Designing a minibinder against HslV

The target is the ATP-dependent protease subunit HslV.

Target sequence: MTEMQQFHGTTILSVRRGEAVVMAGDGQVTFGNTVMKGNARKVRRLDPEVLVGFAGATADAFTLLERFESKLKAHPGQLAKAAVELAKEWRTDRVLRRLEAMLAVADRQQSLIITGQGDVLEPEWGIIAIGSGGPYAQAAARALLEHTDLPPRAIAERAMNIAGDICIYTNHHHLIEEL

Starting binder sequence: NELEEFYLELKDKFVPDDDDDEEFTEKDYNEFRNIMRFFLRIFGDDDEEDQQELEEMLDRFRREVLDDDDDDQ

All structures and binding outcomes described here come from computation, not from measurement.

The first mutant carries two swaps in the binder, E9→K and E22→K. E9, in the first helix, rests on the target's A59 and hydrogen-bonds to its backbone, while E22, in the loop that follows, forms salt bridges with the target's R94 and R97. The mutant ranks lower than the starting design, which remains the reference, the best design so far. The model cannot place it on the target with confidence. A lysine facing arginines would turn attraction into repulsion, but either swap could be responsible.

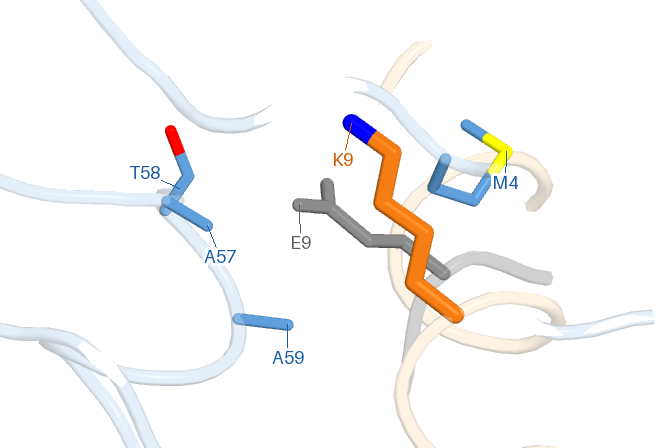
E9→K is shown near the target's A57, T58 and A59, with the old side chain in gray, the new one in orange and target residues in blue. Here and below, any dashes link polar atoms that lie close in one sampled model; the text follows the consensus of the predictions, so the two can differ.

The next mutant combines L10→F with F43→E. L10, in the first helix, only grazes the target's A59 and T63, and F43, in the second helix, lies against the target's F62. The predicted effect is neutral, and neither swap is kept. F10 now rests on A59, and E43 pairs with the target's R41 and R44 while still touching F62. Both swaps may be harmless, or a gain from one may cancel a loss from the other.

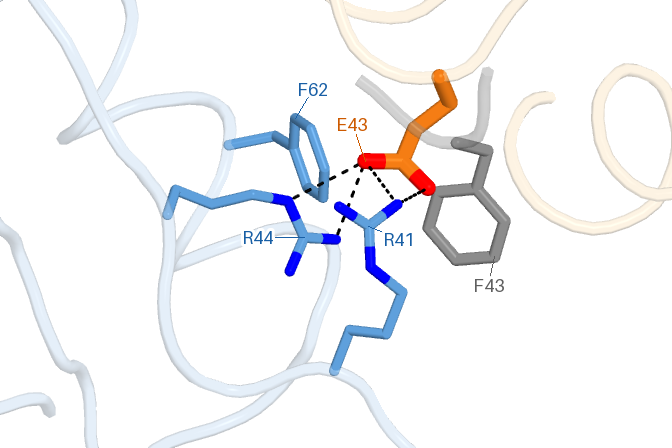
F43→E is shown with the target's R41, R44 and F62.

The swap I35→V shortens a side chain in the second helix that sits against T63 and E66 of the target. The modelled interaction gets much stronger, and this mutant becomes the reference. Although smaller, valine keeps those contacts and also touches the target's F62. Elsewhere, the binder's F14 reaches T63 and its K27 pairs with the target's D93, while its E2 loses a salt bridge to the target's K37. The likely explanation is that space is tight here, and removing one carbon lets the binder settle more snugly against the target helix.

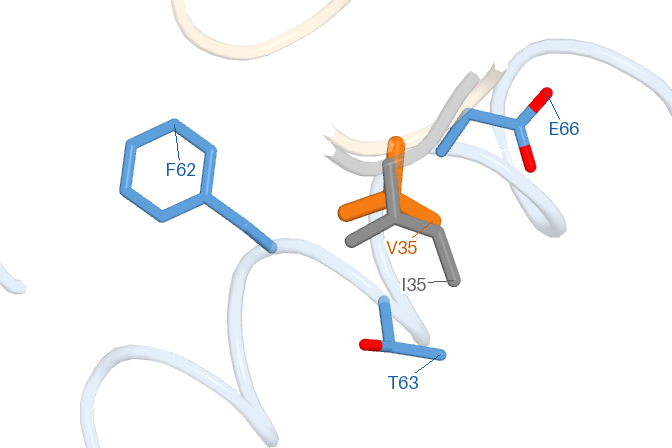
I35→V is shown with the target's F62, T63 and E66.

At the same position, V35→P replaces the valine nestled against the target's F62, T63 and E66. By the model, this mutant is far less likely to bind, so valine stays. No reliable binding arrangement emerges. Proline is close to valine in size, but it lacks a backbone amide hydrogen and probably distorts the helix at the heart of the interface.

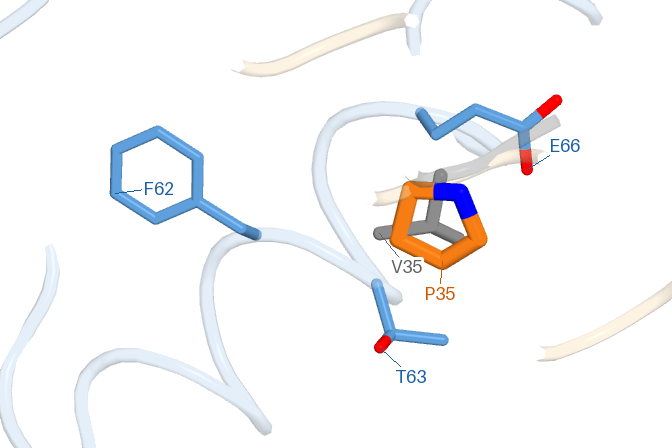
V35→P is shown with the target's F62, T63 and E66.

With E9→V, the mutant exchanges the glutamate that hydrogen-bonds to the backbone of the target's A59. The swap is computed to be unfavorable and is dropped. V9 still touches A59 but has no polar group to make that bond. The binder's F6, V35 and F38 also lose touch with the target's T58, F62 and L46, respectively, which suggests that glutamate helps position the binder.

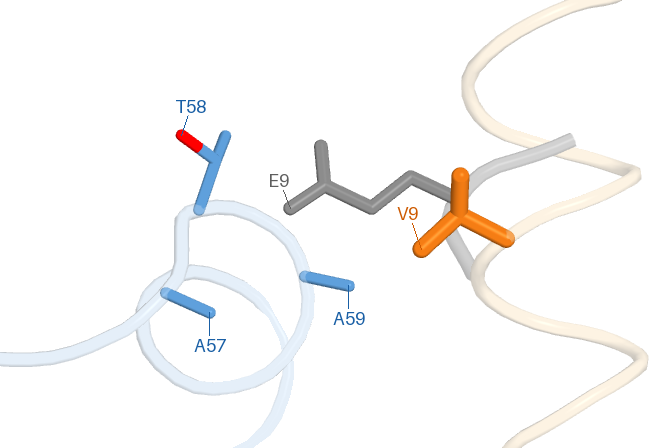
E9→V is shown with the target's A57, T58 and A59.

The swap E31→I falls in the second helix, where E31 forms a salt bridge with the target's R67 but also lies near the negatively charged D93. The predicted effect is positive, and the mutant becomes the reference. I31 only brushes R67, E89 and D93, so its own packing explains little. More plausibly, removing a negative charge from this acidic neighborhood is worth more than the lost salt bridge. The binder's E22 also gains a salt bridge to the target's R98 and its N34 meets the target's E66, although its D28 now lies near D93.

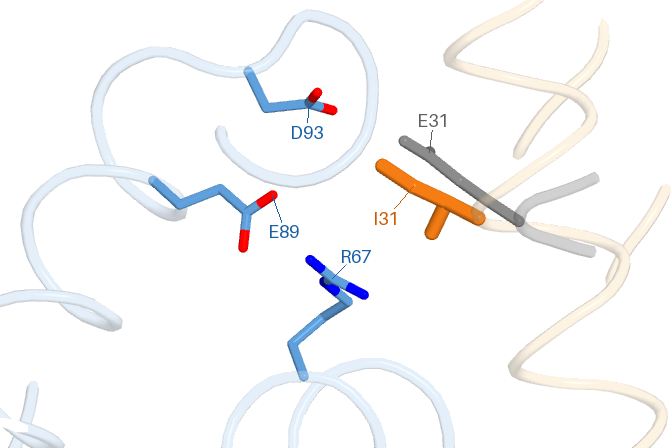
E31→I is shown with the target's R67, E89 and D93.

F39→Y adds a hydroxyl to a ring in the second helix that leans on the target's F62. The mutant ranks about level with the reference and is not adopted. Tyrosine makes the same contact, so the ring appears to be what matters, with the hydroxyl adding nothing evident.

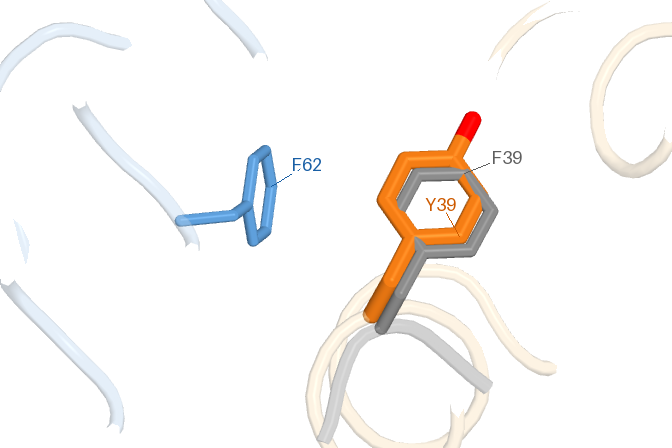
F39→Y is shown with the target's F62.

Another mutant pairs E23→Q with V35→Y. E23, in the loop, has only slight contact with the target's R94, whereas V35 fits against the target's F62, T63 and E66. The modelled interaction gets much weaker, and both swaps are discarded. The model finds no convincing way to seat this mutant. Tyrosine is probably too bulky for a site where valine outranks even isoleucine, though the lost charge at position 23 may contribute.

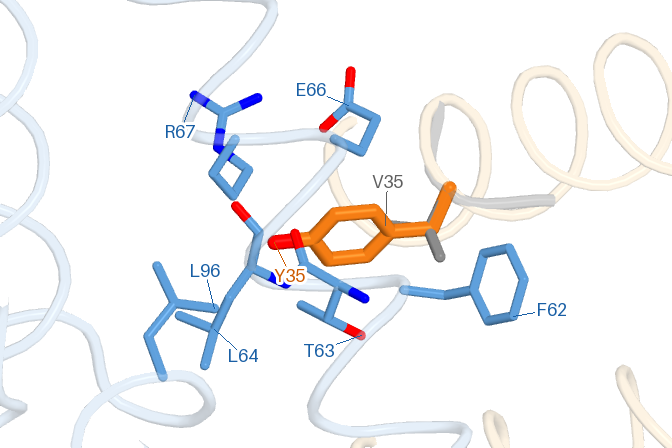
V35→Y, with the mutant laid onto the reference's pose, is shown among the target's F62, T63, L64, E66, R67 and L96.

F14→R and E22→Q are made together. F14, in the first helix, contacts the target's T63 and V95 and makes a backbone hydrogen bond to R94, and E22 pairs with the target's R94, R97 and R98. The predicted effect is strongly negative, leaving the reference unchanged. R14 still touches V95 and hydrogen-bonds to T63, but Q22 hardly reaches the arginines. The binder's P16 and D20 also lose their contacts with R94 and R98, respectively. Removing a negative charge and adding a positive one near this basic patch probably loosens the loop, but the share of each swap is unknown.

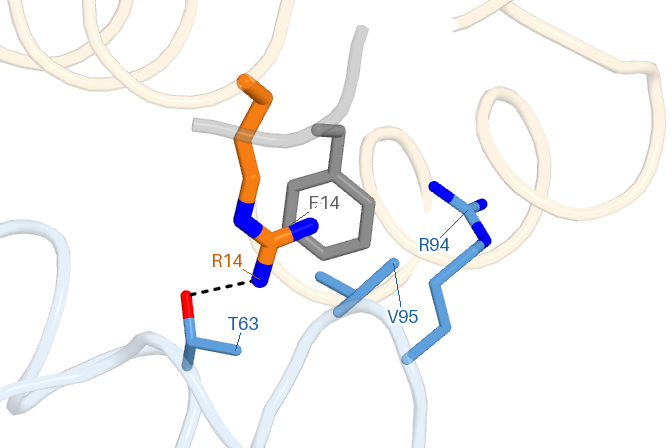
F14→R is shown with the target's T63, R94 and V95.

The next mutant joins N34→R with F43→E. In the second helix, N34 touches the target's E66 and F43 touches its F62. This mutant ranks higher and takes over as the reference, with both swaps carried forward. R34 forms a salt bridge with E66, despite lying near the target's R67, and E43 forms one with the target's R44 while staying against F62. Better charge matching is the likely reason. The earlier neutral mutant containing F43→E hints that R34 matters more, but neither swap is tested alone.

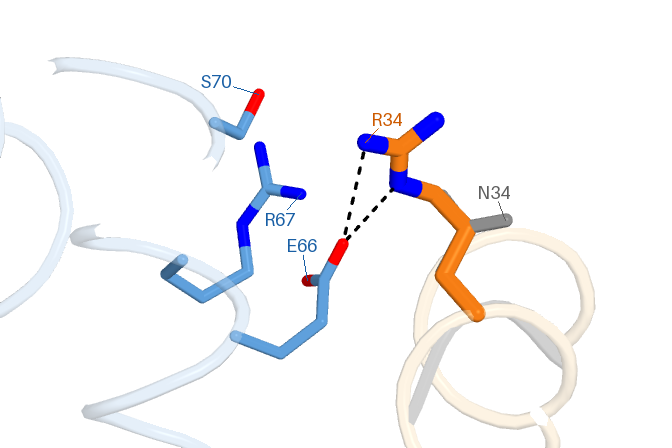
N34→R is shown with the target's E66, R67 and S70.

F14→L puts a smaller hydrophobic side chain in place of the ring that spans the target's T63 and V95. The model makes this mutant less likely to bind, and phenylalanine is retained. Leucine keeps V95 but misses T63, and its backbone hydrogen bond moves from the target's R94 to R98. The binder's D20 and E22 both lose their salt bridges to R98. The ring seems to fill this space better and to keep the neighboring loop aligned with the arginines.

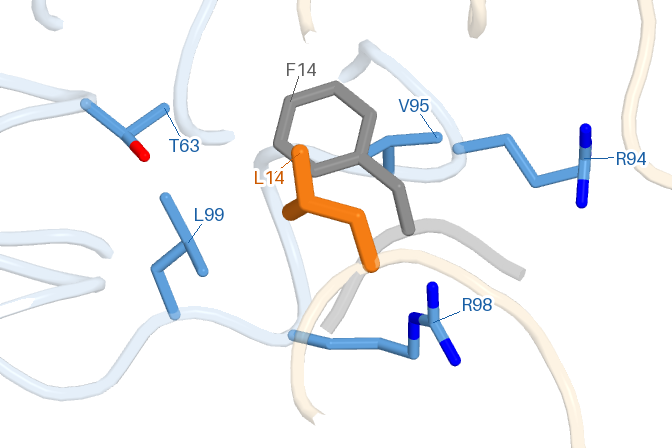
F14→L is shown with the target's T63, R94, V95, R98 and L99.

F39→Q offers a polar, flexible side chain where phenylalanine meets the target's F62. The modelled interaction gets weaker, so the swap is set aside. Glutamine still touches F62, but an amide is probably a poorer partner for this hydrophobic ring than either phenylalanine or tyrosine.

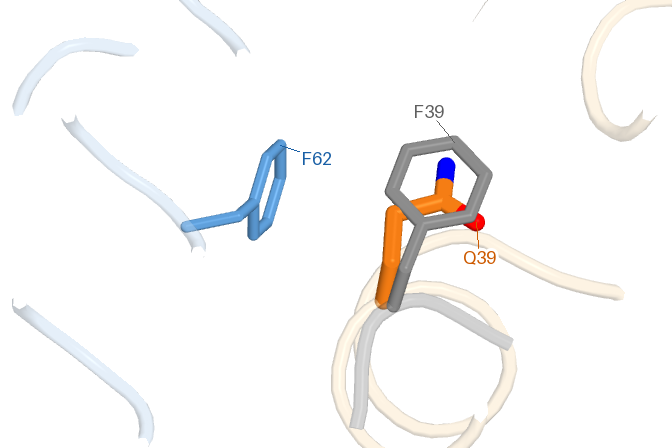
F39→Q is shown with the target's F62.

D28→Q and I42→M both alter the second helix. D28 forms a salt bridge with the target's R94 while lying near its D93, and I42 rests on the target's F62. The pair is computed to be unfavorable, and the reference stands. Q28 hydrogen-bonds to R94 and touches V95, while M42 leaves F62 for the target's R44. The binder's E22 also loses its salt bridge to R97. Weaker charge pairing and poorer coverage of F62 are both plausible causes, and this mutant cannot separate them.

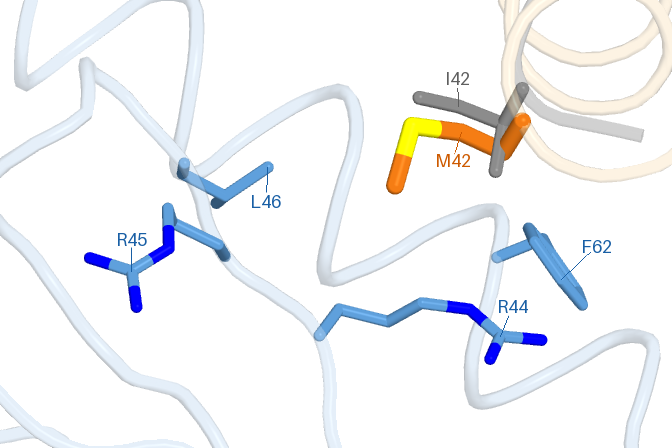
I42→M is shown with the target's R44, R45, L46 and F62.

F39→Y is now made in the current reference, where F39 still leans on the target's F62. The predicted effect is again neutral, and F39 stays. Tyrosine preserves the contact, supporting the view that either ring serves here.

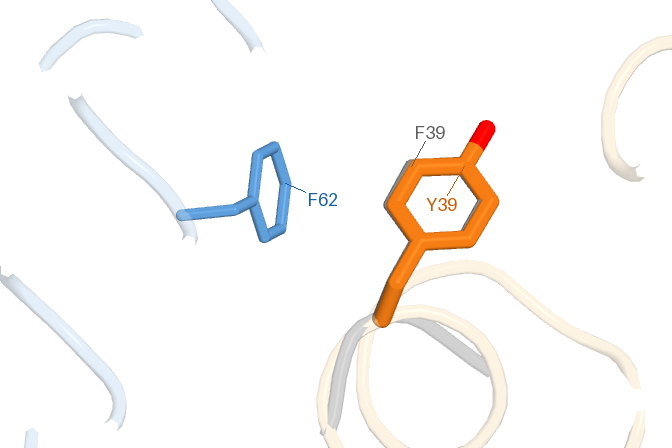
F39→Y is shown in the current reference with the target's F62.

I31→M lengthens a side chain that just skims the target's R67, E89 and D93. The modelled interaction is essentially unchanged, so isoleucine is kept. Methionine lies against R67 and L96 of the target, but the binder's E9 loses its hold on A59 and its E22 no longer pairs with R98. These changes may offset each other. The result also fits the idea that shedding the negative charge is what counts at position 31.

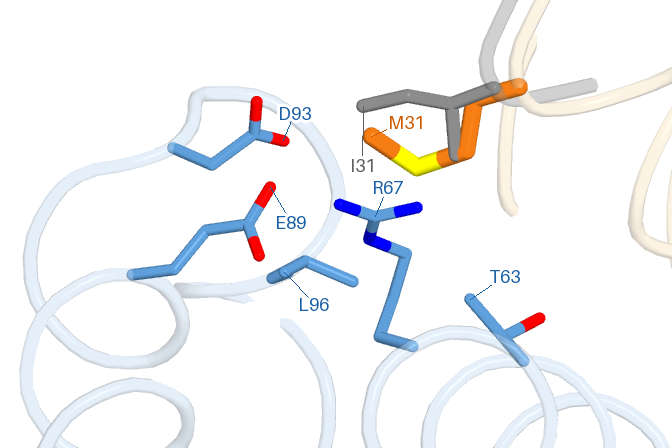
I31→M is shown with the target's T63, R67, E89, D93 and L96.

The best design overall carries E31→I, N34→R, I35→V and F43→E. It ranks far higher than the starting design, and its interface is predicted with confidence.

Final binder sequence: NELEEFYLELKDKFVPDDDDDEEFTEKDYNIFRRVMRFFLRIEGDDDEEDQQELEEMLDRFRREVLDDDDDDQ

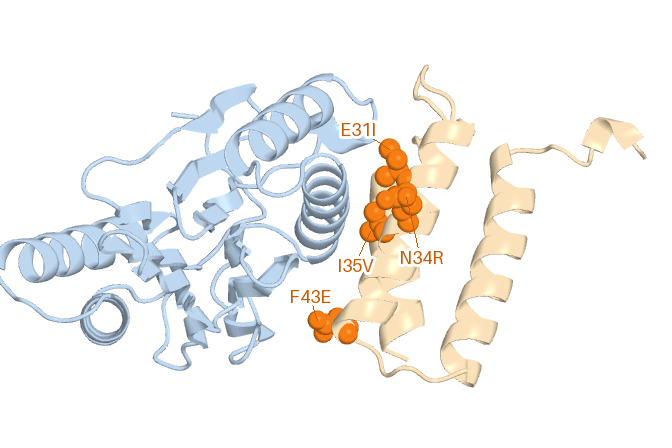
The final complex is shown with the target in pale blue, the binder in pale orange and the side chains that differ from the start as orange spheres.

Against HslV, the predictions favor a hydrophobic cluster around the target's F62, supplied by the binder's F6, V35, F38, F39 and I42. Position 35 does best with a compact valine, position 39 with an aromatic ring, and position 14 with a phenylalanine that reaches the target's T63 and V95. Glutamate is preferred to valine at position 9, near the backbone of the target's A59.

Around this core, the predictions favor matched charges: acidic binder residues at 20, 22 and 28 facing the target's R94, R97 and R98, an uncharged hydrophobic residue at 31 near its D93, and, as a pair, R34 and E43 opposite its E66 and R44. They argue against proline at 35, glutamine at 39 and leucine at 14. Less certainly, since the evidence comes from combined swaps, they also disfavor a bulky ring at 35 and the loss of negative charge opposite the target's arginine patch.